# Substitutions in a minibinder against an HTH MarR-type protein

The target is an HTH marR-type domain-containing protein from Phascolarctobacterium.

Target sequence: MTHKLPIDAIKTLLIACHEAKRVVELQPPLPEGLTPGNLKVLDYIEYLERTAQPPKVSDIADLLQVTRPGITRLVGELQAINVIEKFSDEQDKRIVRLRMTDAGRKIHAYYIEQYHGWLATQLTDISEADINTTAATIAKLYQTMSTHKPALQGHAPTIRKRKEKNND

Starting binder: DDVDEIKKILKEIKKQLKLVKKYAKKGDKKRLFQATIKFYELMARFLDAVDDSDDGDDDDIKELKEEYRRASSELYFIMQFYLLNQ

Structure prediction before any mutation:
């Protein structure tokens, strides 16, 4: 390496990551039955309805690189709260596909479309290129910290509680 | 030309997206994030190249921007589920 980052820049990066964790906590709370995981499946179903066609469960599992049983569980959760439904394909009635219900469309509109739309109106001073660069930087940090052990010398120092004052 | 440069960047974006899908399926975290990092860097370069072109109303560039949006959406969904399963 021809260049080493100063420690102050490293500290700046780490505190920014701490703030980003807080940002996630500020998202609107989800109602009972809706989780971040099943909401993302609903969002993906909406995406495919709009850009291609309503998916089969296998389509979702294949694209998202997750197990079929994992997707089946999340789909079942969405069915249980009546935000998606199964239906037979028009061309081949043996094919079962998934689509949003009217209730599912309202959920998606409120928690995805309106919230992200609002946030987009608030972040007018942030360029899209800077967002991509930020994503790359965070991904680099995550990759480094998750795939490498720190090269620290010796064993972790011992920490001892100070003794309470006796008869003083 | 500007359109040719933008097409080349988009081609590299799609290559990295294929690698992201491959390494997510294999569970190869190191190579997954290598591809994701390059993807984001290329996405930023794509936007800079479009801005530099002064051809924002060009039909070819509009179509390339739509392909960019689709690639961005695909990465978003893949990485959301990958990170949730960690």
């Amino acid at each position: 390496m021809t260049h080493k980052l100063p420690i102050d820049a490293i500290k700046t990066l780490l505190i920014a990551c701490h703030e980003a964790k807080r940002v996630v906590e500020l998202q609107p709370p989800l109602p009972e039955g809706l989780t971040p995981g099943n909401l993302k499946v609903l969002d993906y179903i909406e995406y495919l309805e709009r850009t291609a066609q309503p998916p089969k469960v296998s389509d979702i599992a294949d694209l998202l690189q997750v197990t079929r049983p994992g997707i089946t569980r999340l789909v079942g959760e969405l069915q249980a709260i009546n935000v998606i439904e199964k239906f037979s394909d028009e061309q081949d009635k043996r094919i079962v596909r998934l689509r949003m219900t009217d209730a599912g469309r309202k959920i998606h509109a409120y928690y995805i479309e309106q919230y992200h739309g609002w946030l987009a109106t608030q972040l007018t001073d942030i360029s899209e290129a800077d967002i991509n660069t930020t994503a790359a930087t965070i991904a680099k940090l995550y990759q480094t910290m998750s795939t490498h052990k720190p090269a620290l010398q010796g064993h972790a120092p011992t920490i001892r509680k100070r003794k309470e004052k006796n008869n003083d | 030309d500007d359109v040719d440069e933008i097409k080349k960047i988009l081609k590299e974006i799609k290559k990295q997206l294929k690698l992201v899908k491959k390494y997510a399926k294999k569970g190869d975290k190191k190579r997954l994030f290598q591809a994701t990092i390059k993807f984001y860097e290329l996405m930023a370069r794509f936007l800079d190249a479009v801005d530099d072109s002064d051809d924002g109303d060009d039909d070819d560039i509009k179509e390339l921007k739509e392909e960019y949006r689709r690639a961005s959406s695909e990465l978003y969904f893949i990485m959301q589920f990958y990170l949730l399963n960690q």

All structures and changes in binding described here are computed predictions, and none has been checked by measurement.

## Aromatic side chains of binder helices 2 and 3

The starting binder is the incumbent when the first mutant introduces Tyr40→Gln + Phe81→Gly. Tyr40, on helix 2, lies against target Ala135 and Ala136, while Phe81, on helix 3, contacts target Lys40, Val41, Leu64 and Val66. The mutant ranks far worse. Gln40 still reaches both alanines and hydrogen-bonds to the Ala136 backbone, but Gly81 leaves its largely nonpolar site almost empty, a likely cost.

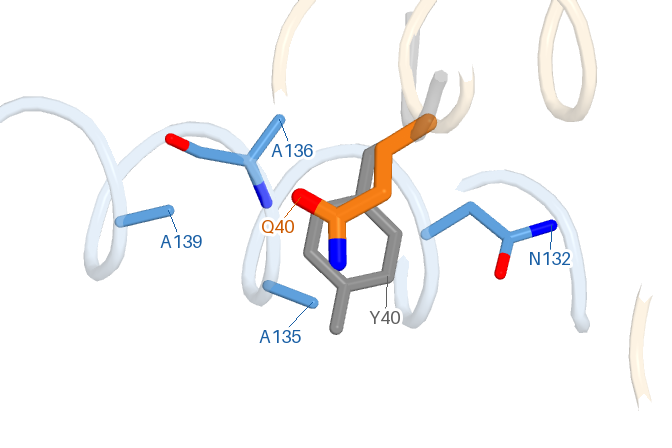
Tyr40→Gln beside target Ala135 and Ala136, with the old side chain gray, the new one orange and target residues blue. Dashes in these pictures mark polar contacts in a single prediction; a bond that most other predictions lack is treated as absent in the text.

Phe81→Gln + Leu84→Tyr changes the same phenylalanine and a nearby leucine that touches target Lys40. The predicted effect is strongly negative. Tyr84 adds target Pro36, but Gln81 retains only Val66, suggesting that a polar amide cannot stand in for the ring.

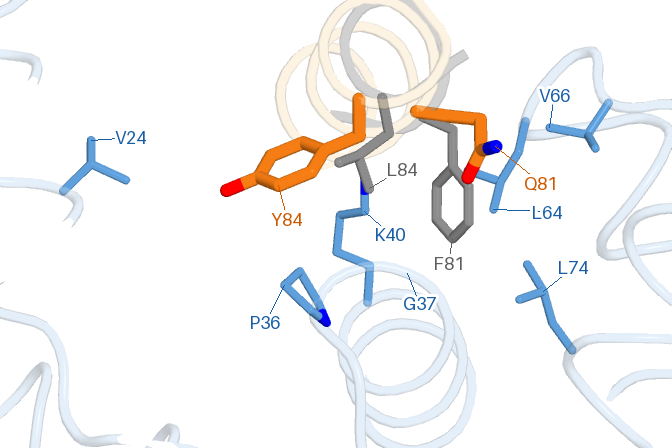
Phe81→Gln + Leu84→Tyr near target Pro36, Lys40 and Val66.

In Lys29→Gly + Tyr40→Met, both on helix 2, the lysine originally rests on target Thr147 and the tyrosine on the alanine pair. This mutant ranks far worse. Gly29 has no lasting contact, and although Met40 keeps the alanines, binder Ala44 slips from target Ala129. Glycine may weaken the helix, and methionine may cover the surface less well.

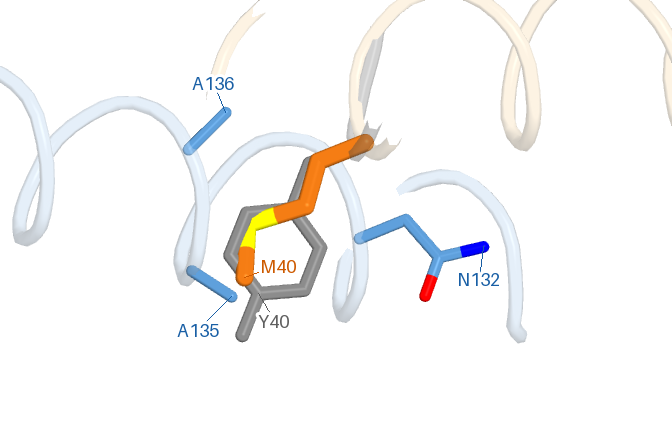
Tyr40→Met beside target Ala135 and Ala136.

Arg69→Asn + Phe81→Asp replaces helix 3's salt bridge to target Glu128 and the ring beside target Val41 and Leu64. It ranks far worse, and no reliable binding arrangement emerges. Losing a charge pair while placing a carboxylate among nonpolar groups is a plausible cause.

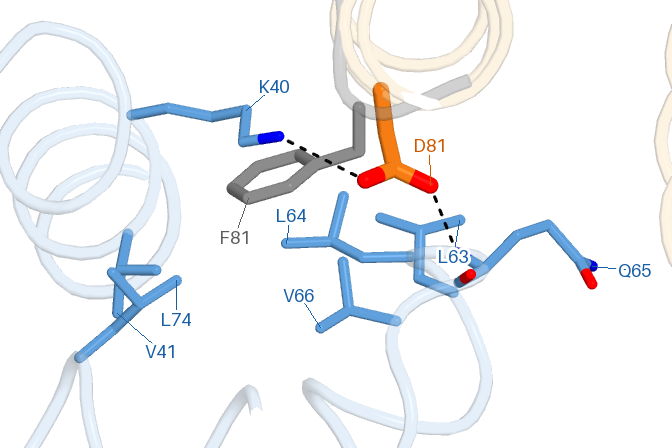
Phe81→Asp near target Val41, Leu64 and Val66.

Tyr40→Gln + Phe77→Gln exchanges the ring over the target alanines and a helix 3 ring lying against target Asp43, Tyr44 and Tyr47. The predicted effect is strongly negative. The complex is too uncertain for contacts to be read, perhaps because both helices lose broad packing surfaces.

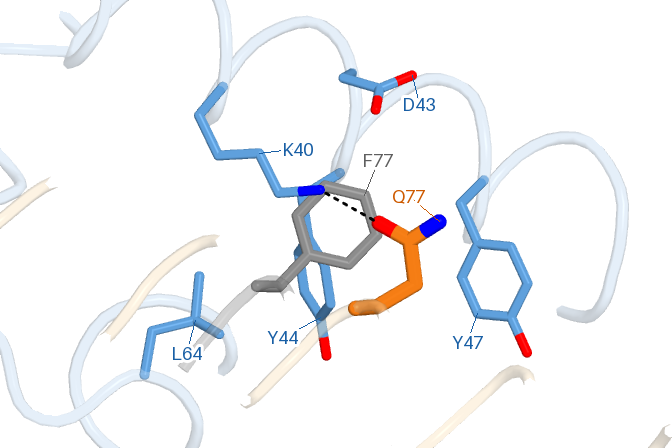
Phe77→Gln near target Asp43, Tyr44 and Tyr47.

## Around target Tyr47, Val66 and Gln143

Ser73→Lys + Ile78→Leu alters helix 3, where the serine meets target Tyr47 and the isoleucine grazes target Leu63 and Leu64. The mutant ranks worse. Leu78 settles against Leu64 and Lys73 keeps Tyr47, but the lysine approaches target Arg50, so repulsion may outweigh the added packing.

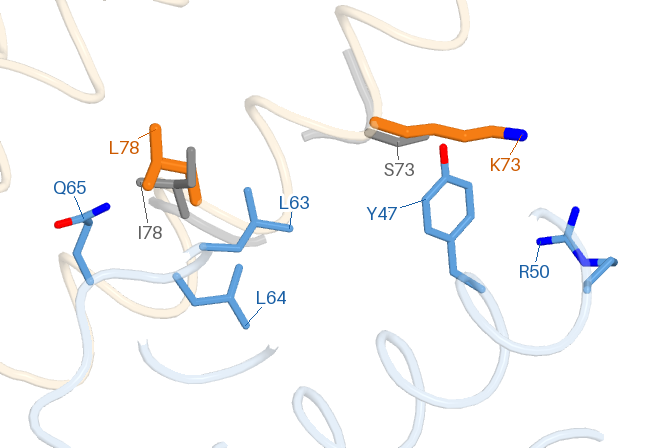
Ser73→Lys + Ile78→Leu near target Tyr47, Arg50 and Leu64.

Gln34→Thr + Tyr40→Gln + Asn85→Gln combines the tyrosine substitution with changes to residues that only brush target Gln143 and Val66, respectively. It ranks far worse. Thr34 hydrogen-bonds to Gln143, Gln40 bonds to the target Ala136 backbone, and Gln85 meets Val66. However, binder Lys29, Ala44 and Leu83 lose contacts, exactly as in the first mutant, which casts suspicion on the shared Gln40.

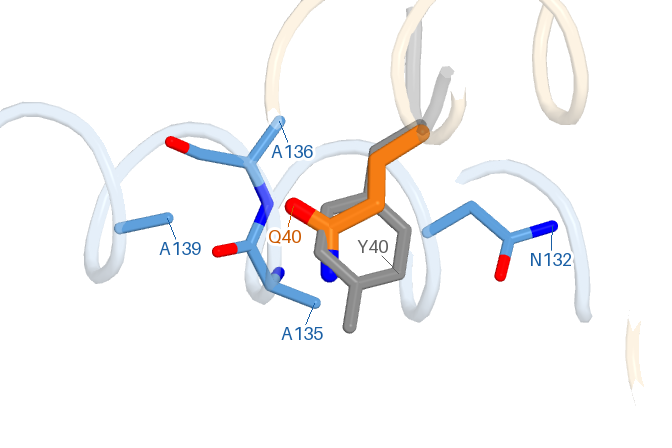
Tyr40→Gln near target Asn132, Ala135 and Ala136.

Next comes Lys30→Gln + Phe33→Leu + Asn85→Gln. Lys30 makes a backbone hydrogen bond with target Gln143, Phe33 lies against target Tyr142 and Gln143, and Asn85 skims target Val66. The mutant ranks better and becomes the incumbent, carrying all three substitutions forward. Gln30 and Leu33 preserve the old contacts, the longer Gln85 reaches Val66, and binder Ile37 gains Gln143. A smaller residue 33 may let helix 2 sit more snugly, though no substitution can be credited alone.

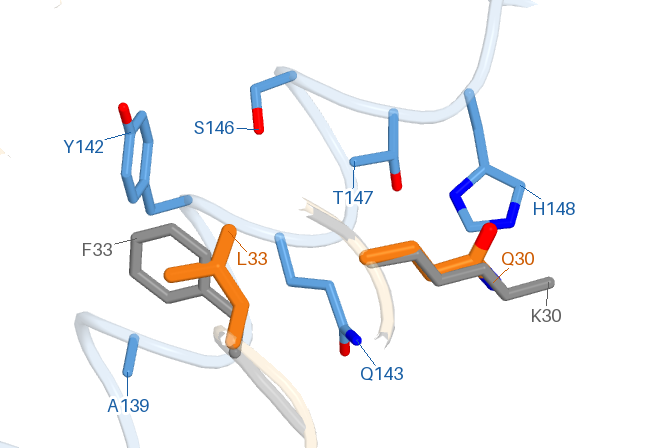
Lys30→Gln + Phe33→Leu near target Tyr142 and Gln143.

In Lys29→Met + Ile37→Val + Tyr76→Phe, the lysine touches target Thr147, the isoleucine spans target Ala139, Lys140 and Gln143, and the tyrosine grazes target Asp43 and His116. The predicted effect is negative. Met29 leaves Thr147, the shorter Val37 misses Gln143, and Phe76 only brushes Asp43. Thinner packing probably contributes, even though binder Gln30 picks up Thr147.

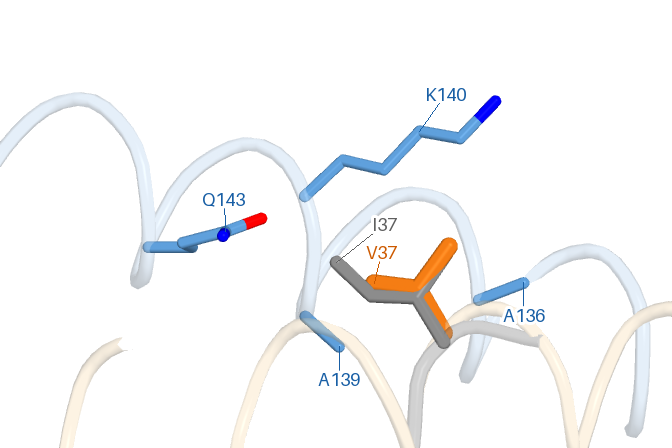
Ile37→Val near target Ala139, Lys140 and Gln143.

Leu33→Asn + Arg69→Lys replaces the leucine against target Tyr142 and Gln143 and the arginine paired with target Glu128. This mutant ranks worse than the incumbent. Asn33 adds a hydrogen bond to Gln143, but binder Lys29, Ile37 and Leu83 lose contacts, and Lys69 finds no stable partner. Positive charge alone seems insufficient without arginine's reach and shape.

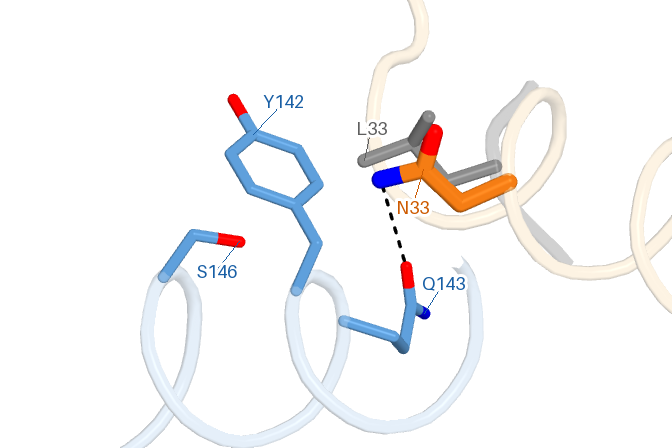
Leu33→Asn beside target Tyr142 and Gln143.

## Packing and charge pairs along the helices

Met43→Tyr + Ser73→Gly + Phe77→Leu changes residues that contact target Asn132, target Tyr47 and the target's Asp43–Tyr44–Tyr47 patch, respectively. It ranks far worse. Tyr43 adds target Glu128, but binder Tyr68 loses its hydrogen bond there. Gly73 disengages and Leu77 holds only Tyr44, suggesting that this aromatic patch needs a broad ring.

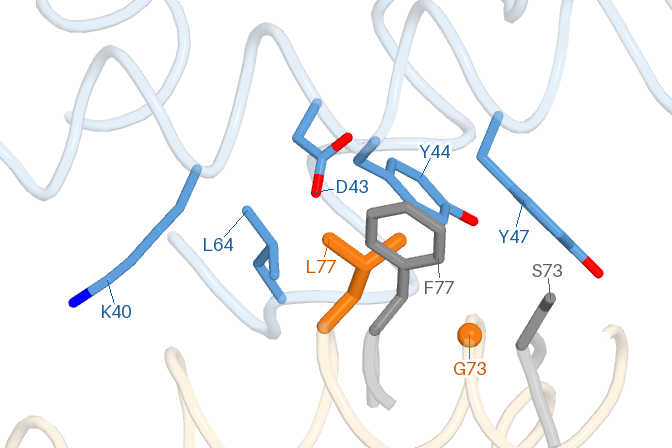
Ser73→Gly + Phe77→Leu near target Asp43, Tyr44 and Tyr47.

With Tyr40→Arg + Leu83→Met, the contacts involved are the target alanine pair and target Tyr142. The predicted effect is negative. Arg40 still lies along the alanines, whereas Met83 drifts off Tyr142. Both new side chains are more flexible and may pack less securely.

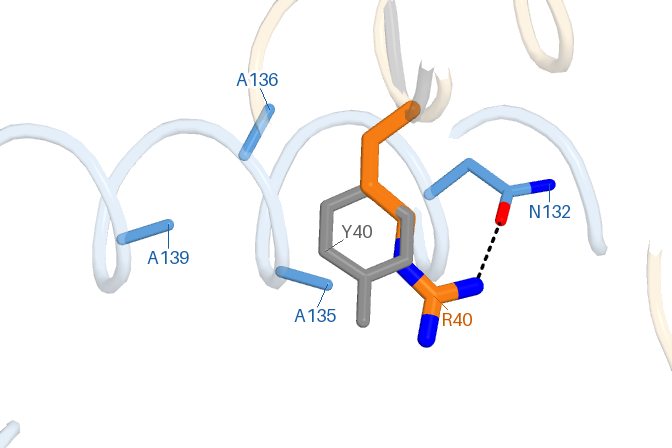
Tyr40→Arg beside target Ala135 and Ala136.

Lys25→Met + Lys29→Phe + Glu41→Ile replaces a helix 1 lysine grazing target Gln65, the lysine on target Thr147, and a glutamate salt-bridged to target Lys140. The mutant ranks worse. Met25 engages Gln65 and Phe29 moves onto target Tyr142 and Ser146, but Ile41 scarcely reaches Lys140. The new packing apparently fails to repay the lost charge pair.

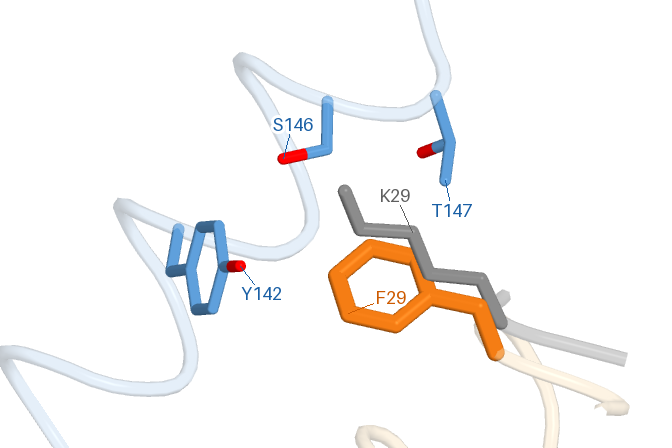
Lys29→Phe near target Tyr142, Ser146 and Thr147.

In Gln34→Met + Arg69→Ser + Phe81→Leu, the glutamine brushes target Gln143 and the arginine pairs with target Glu128. The phenylalanine sits among target Lys40, Val41, Leu64, Val66 and, in this incumbent, Ile71. The predicted effect is strongly negative. Met34 remains marginal, Ser69 loses the salt bridge, and Leu81 keeps only Leu64. Being nonpolar is probably not enough at position 81, where size and shape also seem to matter.

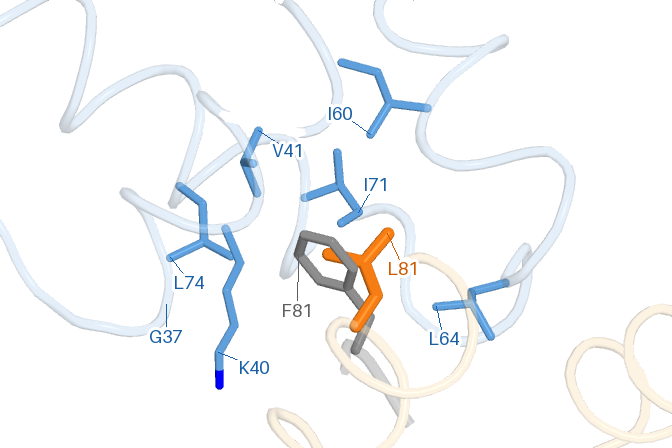
Phe81→Leu near target Val41, Leu64 and Ile71.

## Beside target Gln143 and Lys40

Gln34→Thr + Gln80→Ser shortens two glutamines, one just reaching target Gln143 and the other resting on target Lys40. The mutant ranks better, and both substitutions pass into the new incumbent. Thr34 hydrogen-bonds to Gln143, while Ser80 maintains the Lys40 contact. The added bond and reduced side-chain flexibility may both help. Thr34's earlier appearance in a far worse mutant shows how companion substitutions can obscure an effect.

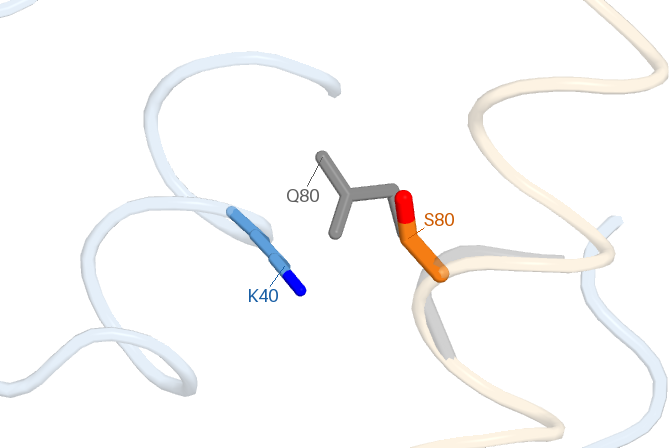
Gln80→Ser beside target Lys40.

Gln30→Met + Leu33→Met + Glu41→Ala alters the residue with a backbone hydrogen bond to target Gln143, the leucine on target Tyr142 and Gln143, and the partner of target Lys140. It ranks worse. Met30 keeps the bond and adds packing with Gln143 and target Thr147, and Met33 extends to target Ala139, but Ala41 cannot form the salt bridge. As with Ile41, that loss is the likeliest explanation.

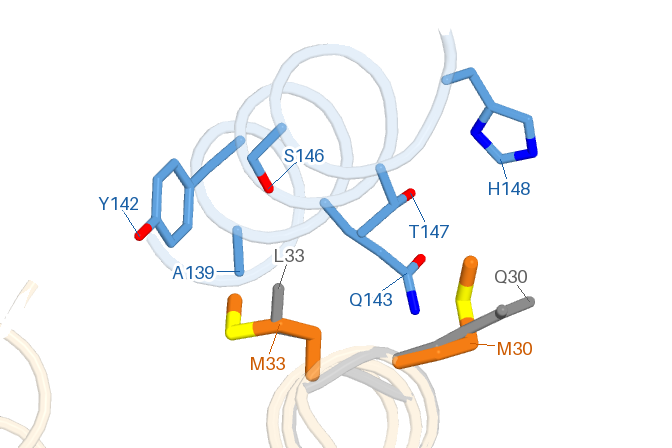
Gln30→Met + Leu33→Met near target Ala139, Gln143 and Thr147.

## What the target wants from a binder

The best design carries Lys30→Gln + Phe33→Leu + Gln34→Thr + Gln80→Ser + Asn85→Gln. It ranks far better than the starting binder, and its interface is predicted with confidence.

Final binder: DDVDEIKKILKEIKKQLKLVKKYAKKGDKQRLLTATIKFYELMARFLDAVDDSDDGDDDDIKELKEEYRRASSELYFIMSFYLLQQ

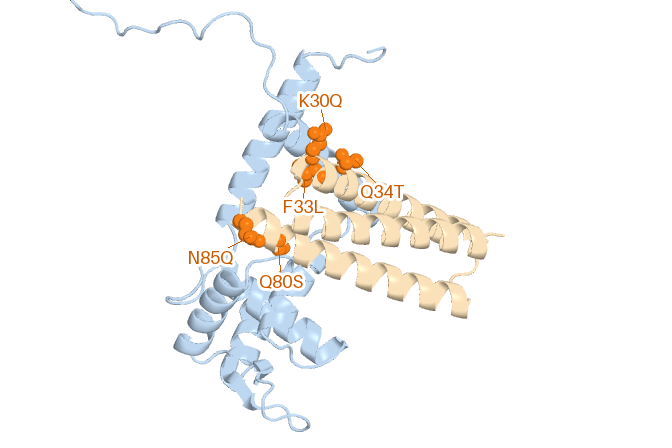
The final complex, with the target pale blue, the binder pale orange and side chains that differ from the start as orange spheres.

Because every mutant combines substitutions, preferences at single positions are inferences. The predictions favor aromatic rings at three binder positions: Tyr40 over target Ala135 and Ala136, Phe77 against target Tyr44 and Tyr47, and Phe81 among target Val41, Leu64 and Val66. They also favor keeping two salt bridges, from binder Glu41 to target Lys140 and from binder Arg69 to target Glu128.

Around target Tyr142 and Gln143, the preferred combination is nonpolar Leu33, Ile37 and Leu83 with polar Gln30 and hydrogen-bonding Thr34. A small serine suffices at binder position 80, and Gln85 supplies the length to reach target Val66.

The predictions disfavor replacing the three rings, putting glycine at contacting helix positions, placing positive charge near target Arg50, and trading a salt bridge for extra packing elsewhere.